Biochemist: The target is a DUF1330 domain-containing protein from Campylobacterales: MTTYVIGQICITDPVKWTEYKSKVQCTLEPYGGRVLLRGKHIDSFVGTIEYPDIVVIEFDSHENATHWFNSDEYQSIIAIRDKGAKITLHLFQ

The starting design is an 88-residue minibinder: HLSLREKLELQKEILEKIKVLVKEVQYVEKYLHSKKEHKRLIDQILALAEENRDAYKDIMKESDDKELKKEAEEVYNRFLETLDKVIQ

Structure prediction before any mutation:
């Protein structure tokens, strides 16, 4: 069943964040991960948002998304990710 | 060893360089599909980004000149906007 990883992002170091983004694409490819969109908060109809940037990543399955997240390739760039932003990553179906 | 005014000029030079490099990245992505050339360009952009950030931080930390700081911030914000375009 198609699985979406949704990131909510507060960029704290744009240079490190760009470095992270430049490395993440190749970690996704072996697991069929596809960045569907990136967006910035512009307004709210209802409620409040804490982290103003979003990313949506699509996988063919929950297993593929989990294998990606736990991969050595992705885990090796988590330090750069965390230097670049405060982030949450959540799975949805 | 650069004066604060010279650091502002460096920021401006870096902004012009990154505008060109971003277009080259877009060309490689659309037409060439070369992972090697893409990585080379990204590495250049990241090196310029660190140099720009250091120059900007030095100006903001060390200057009492409000006009210099305002100009440095404007150039740096344009740089960040351009940097955001480098990866979709």
């Amino acid at each position: 069943m198609t699985t979406y990883v949704i990131g909510q992002i507060c960029i704290t170091d744009p240079v490190k964040w760009t470095e992270y983004k430049s490395k993440v694409q190749c970690t996704l490819e072996p697991y069929g991960g596809r960045v569907l969109l990136r967006g910035k908060h512009i307004d709210s109809f209802v409620g409040t948002i804490e982290y103003p940037d979003i990313v949506v990543i699509e996988f063919d399955s929950h297993e593929n998304a989990t294998h990606w997240f736990n991969s050595d390739e992705y885990q090796s760039i988590i330090a750069i990710r965390d230097k670049g932003a405060k982030i949450t990553l959540h799975l949805f179906q | 060893h650069l004066s604060l005014r010279e650091k502002l000029e460096l920021q401006k030079e870096i902004l012009e360089k990154i505008k060109v490099l971003v277009k080259e990245v877009q060309y490689v992505e659309k037409y060439l599909h070369s992972k090697k050339e893409h990585k080379r360009l990204i590495d250049q952009i990241l090196a310029l980004a660190e140099e720009n950030r250091d120059a900007y931080k030095d100006i903001m930390k060390e200057s009492d000149d409000k006009e210099l700081k305002k100009e440095a911030e404007e150039v740096y914000n344009r740089f960040l906007e351009t940097l955001d375009k480098v990866i979709q």

How does it sit?

Structural biologist: Its second and third helices lie against the target's helical stretch from P14 to S22. Binder L46, A49, L80, L83 and I87 supply nonpolar contacts, while binder K35, R53 and D84 form salt bridges. All structures and binding effects here are computed rather than measured.

Biochemist: Binder L46 rests against target T18 and E19. Does L46T compromise binding?

Structural biologist: Yes, severely, in the prediction. The mutant has no reliable docked position. Threonine is probably too short and polar to replace leucine's packing.

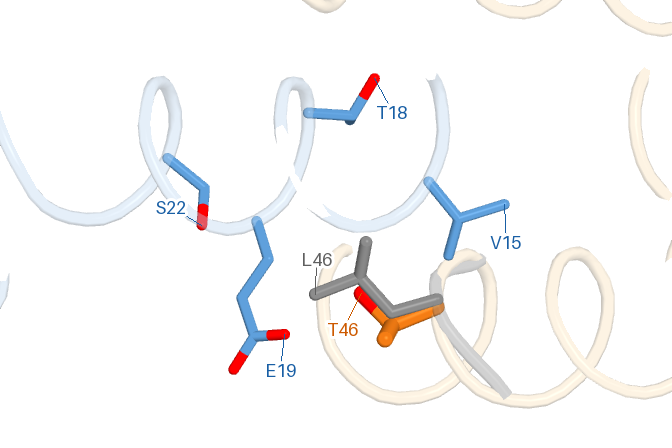
L46T laid onto the earlier pose, with the old side chain gray, the new one orange, and target V15, T18, E19 and S22 blue. Here and below, any dashes link polar atoms that lie close in one sampled model; some don't hold up in repeat predictions, and the text doesn't count them.

Biochemist: Binder R53 forms a salt bridge with target D13 and touches V15. How would R53H change engagement?

Structural biologist: It is predicted to strengthen it, so this becomes the parent sequence, the base for further edits. H53 keeps the V15 contact without the salt bridge. A compact ring may fit here better than a long, flexible arginine.

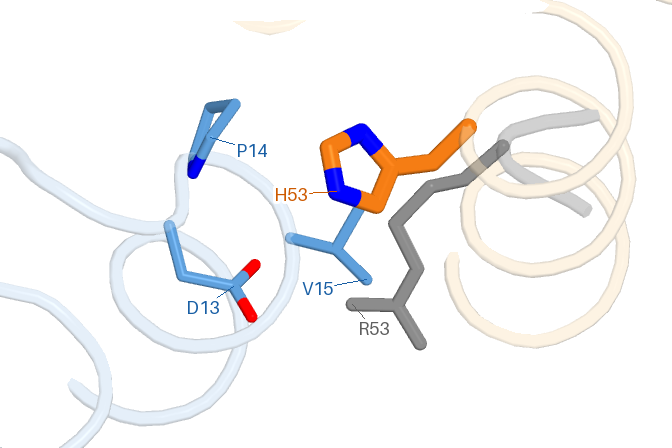
R53H beside target D13, P14 and V15.

Biochemist: Binder A49 also touches target V15. Does A49Y make the binder stickier?

Structural biologist: No, it is modelled as far less sticky, with no convincing placement on the target. A space that suits a methyl group probably cannot hold an aromatic ring.

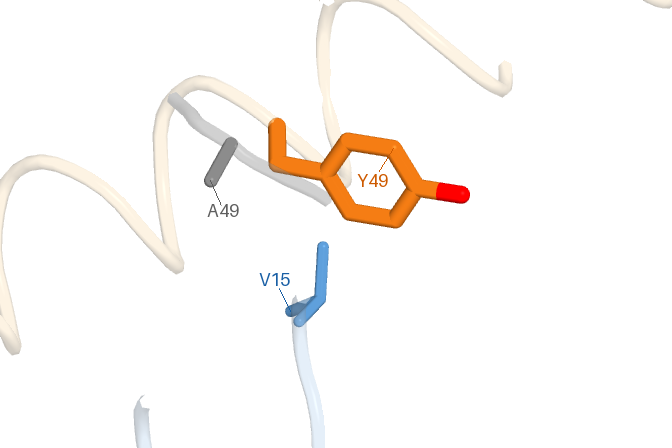
A49Y beside target V15.

Biochemist: Binder Q88 makes a backbone hydrogen bond to target R38. Is Q88V predicted to be the better binder?

Structural biologist: No, predicted worse. V88 loses that bond and only grazes target K21 and R38. Binder D84 pairs with target K21 in place of K40, and binder I87 reaches target T18. Valine may shift the chain's end unfavorably.

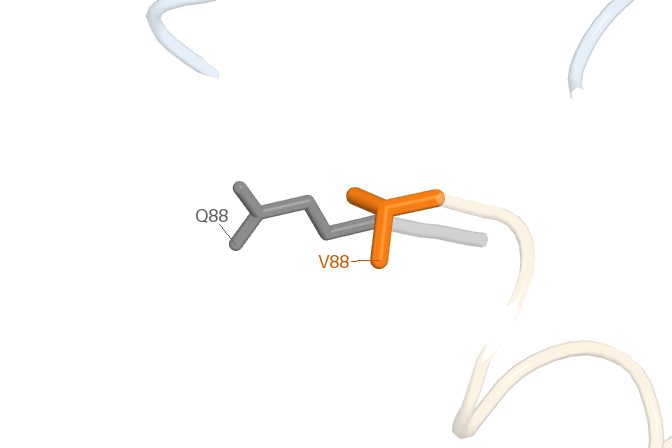
Q88V, with no target residue near enough to draw.

Biochemist: Binder I18, in the first helix, has no lasting target contact. Is I18V worth it?

Structural biologist: Probably not; binding is predicted to fall. V18 also stays off the target, and binder D84 gains a salt bridge to target K21, so the contacts don't explain the loss.

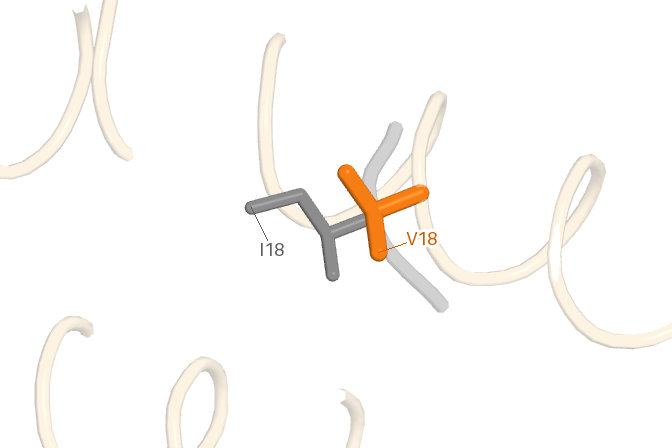
I18V, with no target residue in view.

Biochemist: Binder L80 lies against target P14. Does the L80G mutant bind less or more avidly than the parent sequence?

Structural biologist: Far less avidly, by prediction, and no dependable complex emerges. Glycine removes the side chain covering the proline and may also loosen the helix.

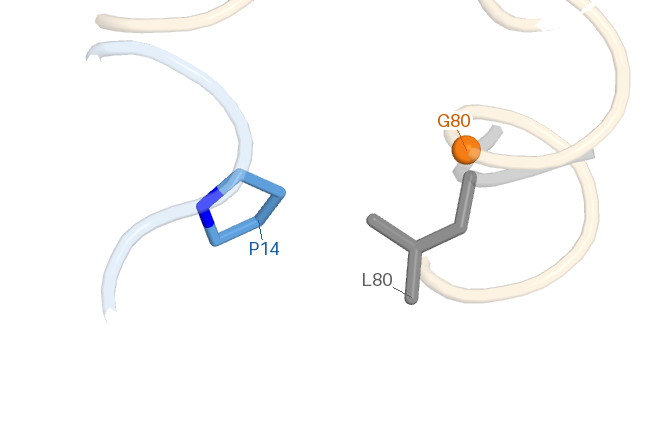
L80G laid onto the earlier pose, beside target P14.

Biochemist: Binder F79, in the third helix, just brushes target V15. Does F79M compromise binding?

Structural biologist: No, it's a predicted improvement, and it joins the parent sequence. M79 still only brushes V15, but binder Y76 now packs there. Binder E50 pairs with target K16, and binder D84 trades target K40 for K21. Removing the rigid ring may let neighboring residues settle closer.

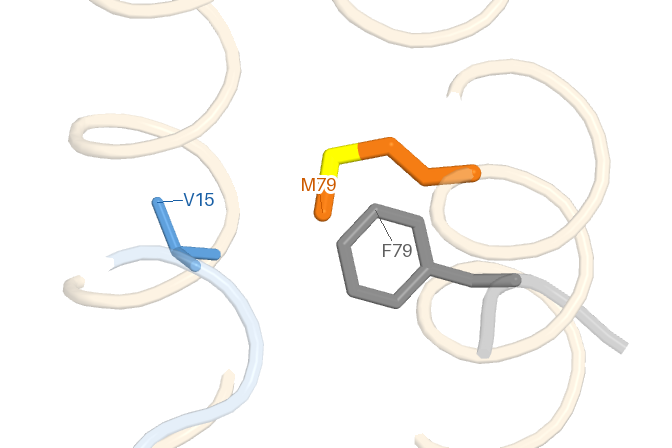
F79M beside target V15.

Biochemist: With binder Y76 against target V15, how would Y76F change engagement?

Structural biologist: Modelled engagement strengthens, and the edit is kept. F76 covers both target P14 and V15. Losing the hydroxyl probably suits this nonpolar patch.

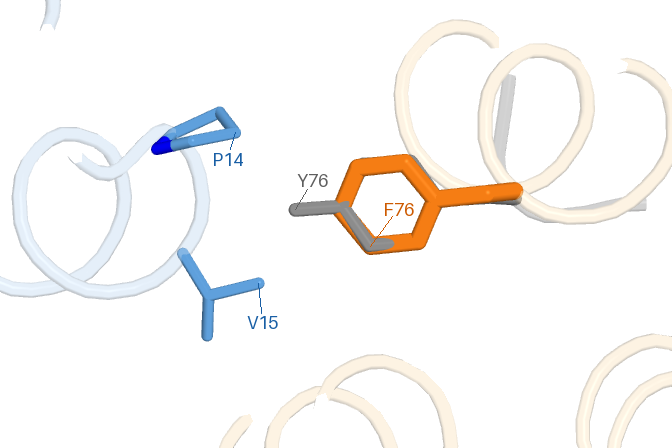
Y76F beside target P14 and V15.

Biochemist: Binder L83 sits against target T18. Does L83T make the binder stickier?

Structural biologist: No, it's predicted to be about equally sticky, so leucine stays. T83 hardly reaches T18, which suggests that this contact contributes little.

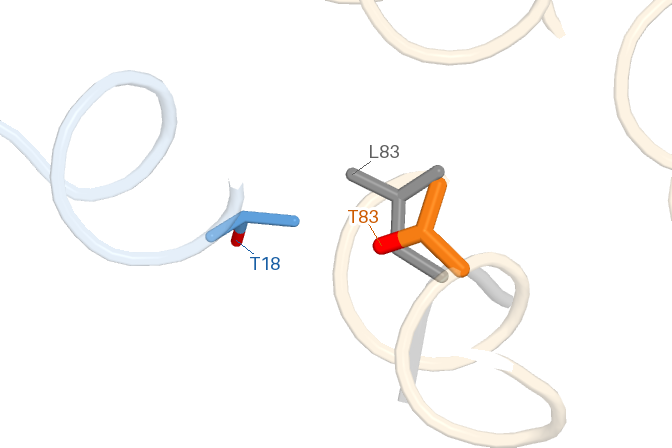
L83T beside target T18.

Biochemist: Binder I87, in the terminal loop, contacts target T18, K21 and S22. Is I87V predicted to bind better?

Structural biologist: No, predicted comparable, and isoleucine remains. V87 keeps those contacts, so a smaller branched hydrophobic side chain seems sufficient.

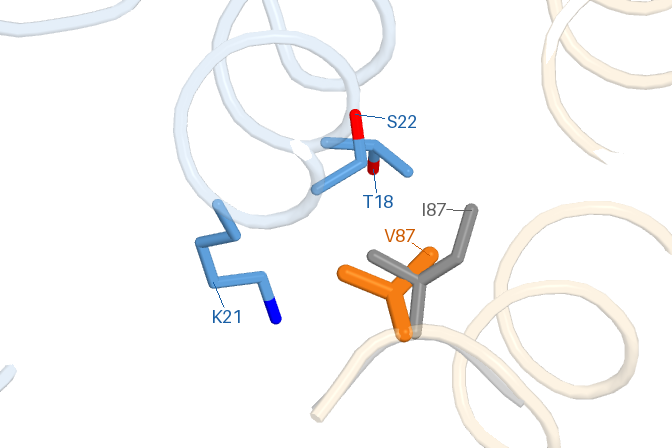
I87V beside target T18, K21 and S22.

Biochemist: Back to binder L80, on target P14. Is L80W worth it?

Structural biologist: Probably not; binding is predicted to fall sharply. W80 spreads across target P14, V15 and T18, and binder H53 reaches P14. But binder A49 leaves V15, and binder E50 loses its salt bridge to target K16, though it also escapes the like charge of target E19. The bulky ring may push the second helix out of place.

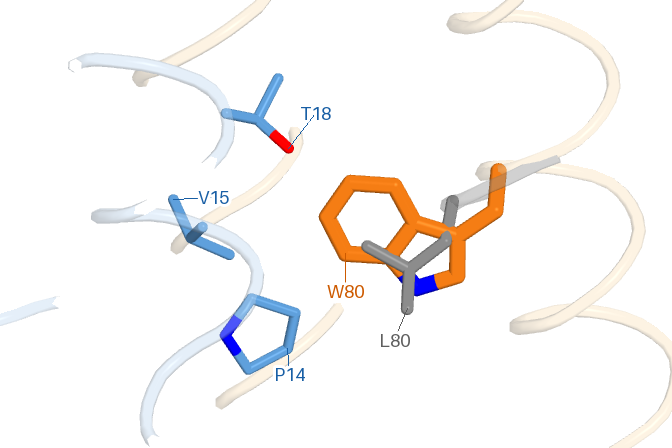
L80W beside target P14, V15 and T18.

Biochemist: Binder E50 touches target V15 and pairs with K16, close to the negative E19. Does E50Y bind less or more avidly?

Structural biologist: More avidly, in the prediction, and it enters the parent sequence. Y50 lies across target V15, K16 and E19 and hydrogen bonds to E19. Broader packing and relief from repulsion probably outweigh the lost salt bridge.

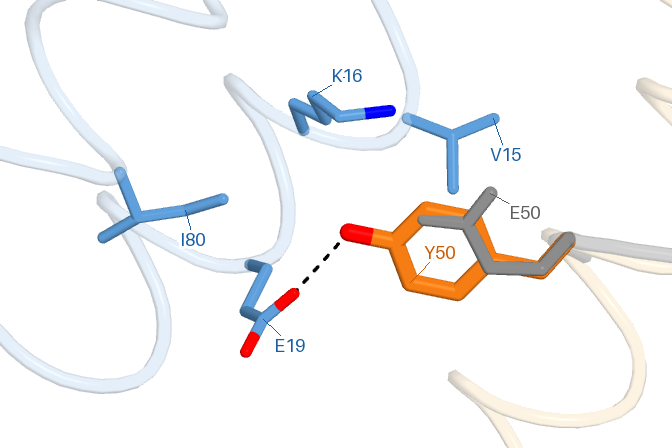
E50Y beside target residues V15, K16, E19 and I80.

Biochemist: Binder M79 makes only glancing contact with target V15. Does M79V compromise binding?

Structural biologist: No, predicted binding roughly matches the parent sequence, which keeps methionine. V79 has no persistent target contact, so direct packing from this position seems dispensable.

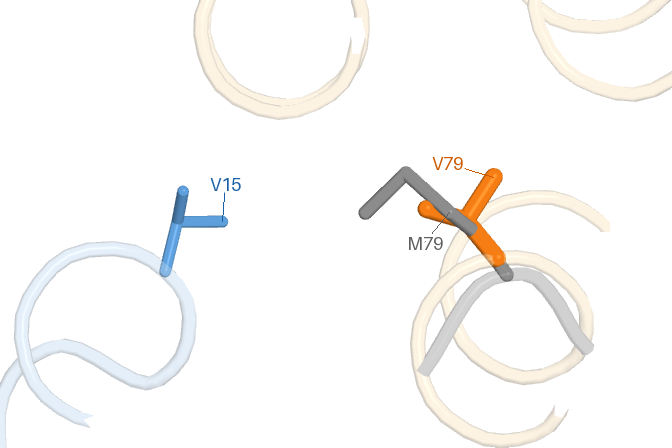
M79V beside target V15.

Biochemist: How would L83F change engagement, where the binder's leucine meets target T18?

Structural biologist: Computed engagement is about unchanged, so the edit is left out. F83 packs against T18 while binder L46 loses its contact there, perhaps an even trade.

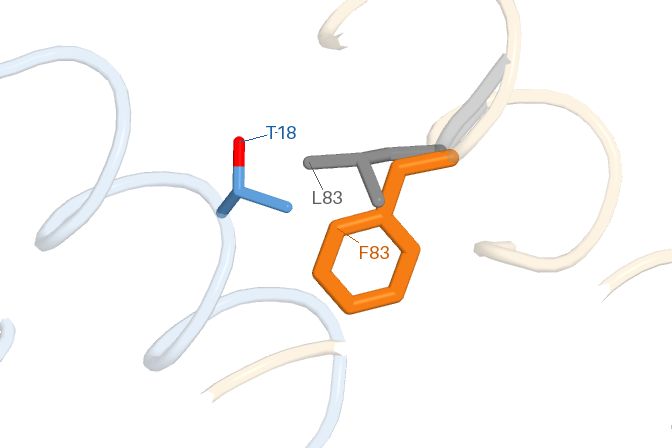
L83F beside target T18.

Biochemist: Binder N52, in the second helix, has no regular partner on the target. Does N52A make the binder stickier?

Structural biologist: No, it's expected to be about as sticky, and asparagine stays. A52 has no partner either, consistent with a position outside the interface.

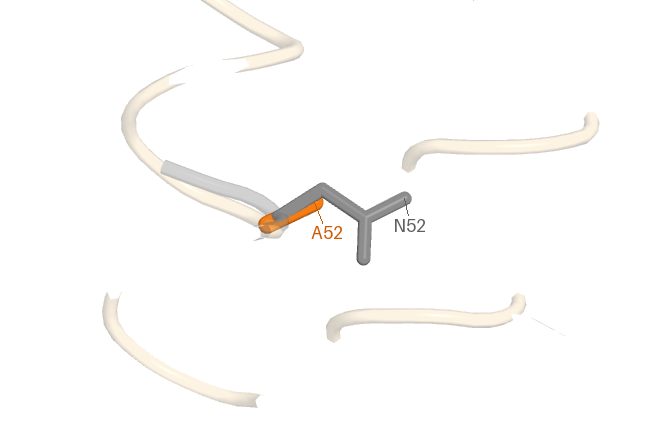
N52A, with no target residue close enough to show.

Biochemist: Binder H53 leans on target V15. Is H53L predicted to be the better binder?

Structural biologist: No, predicted worse. L53 still touches V15, so the contacts offer no clear explanation. Since histidine fares better than both arginine and leucine, its flat, polar ring may suit this spot near target D13.

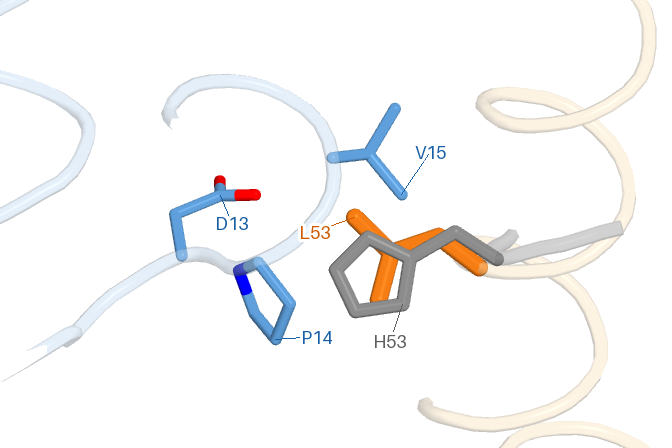
H53L beside target D13, P14 and V15.

Biochemist: Binder I87 nestles among target T18, K21 and S22. Does I87H bind less or more avidly?

Structural biologist: Far less avidly, as modelled. H87 retains K21 and S22 but loses T18. Isoleucine and valine both reach T18, so this site probably favors a branched, nonpolar shape over a polar ring.

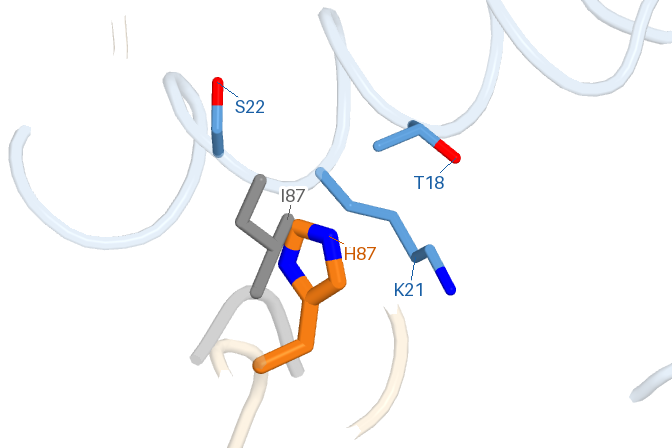
I87H beside target T18, K21 and S22.

Biochemist: Which design comes out best overall?

Structural biologist: The one carrying R53H+F79M+Y76F+E50Y. It is predicted to bind far better than the start, with a confidently modelled interface. Its sequence is: HLSLREKLELQKEILEKIKVLVKEVQYVEKYLHSKKEHKRLIDQILALAYENHDAYKDIMKESDDKELKKEAEEVFNRMLETLDKVIQ

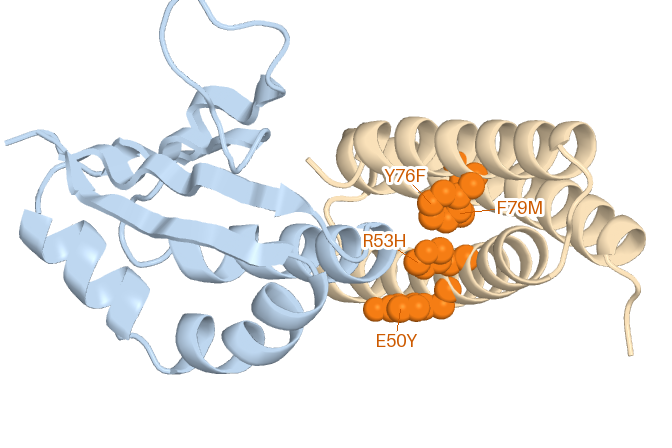
The whole final complex, with the target pale blue, the binder pale orange, and the side chains of R53H+F79M+Y76F+E50Y as orange spheres.

Biochemist: So what does this target want from a binder?

Structural biologist: The predictions favor closely fitted nonpolar cover over target P14, V15 and T18. On the binder, that means leucine at 46 and 80, phenylalanine at 76, a small residue at 49, and isoleucine or valine at 87.

Near the target's charged residues, they favor tyrosine at binder 50, hydrogen bonding to target E19, and histidine at binder 53. Binder Q88, with its backbone bond to target R38, is preferred to valine. Binder D84 pairs with target K21, though no mutant tests it directly. Binder 79 does better with methionine or valine than with phenylalanine, while 52 and 83 tolerate the edits tried.

The predictions argue against a short polar residue at binder 46, bulk at 49, glycine or tryptophan at 80, histidine at 87, and a negative charge facing target E19. Fit appears to matter more than how much of the target a side chain touches.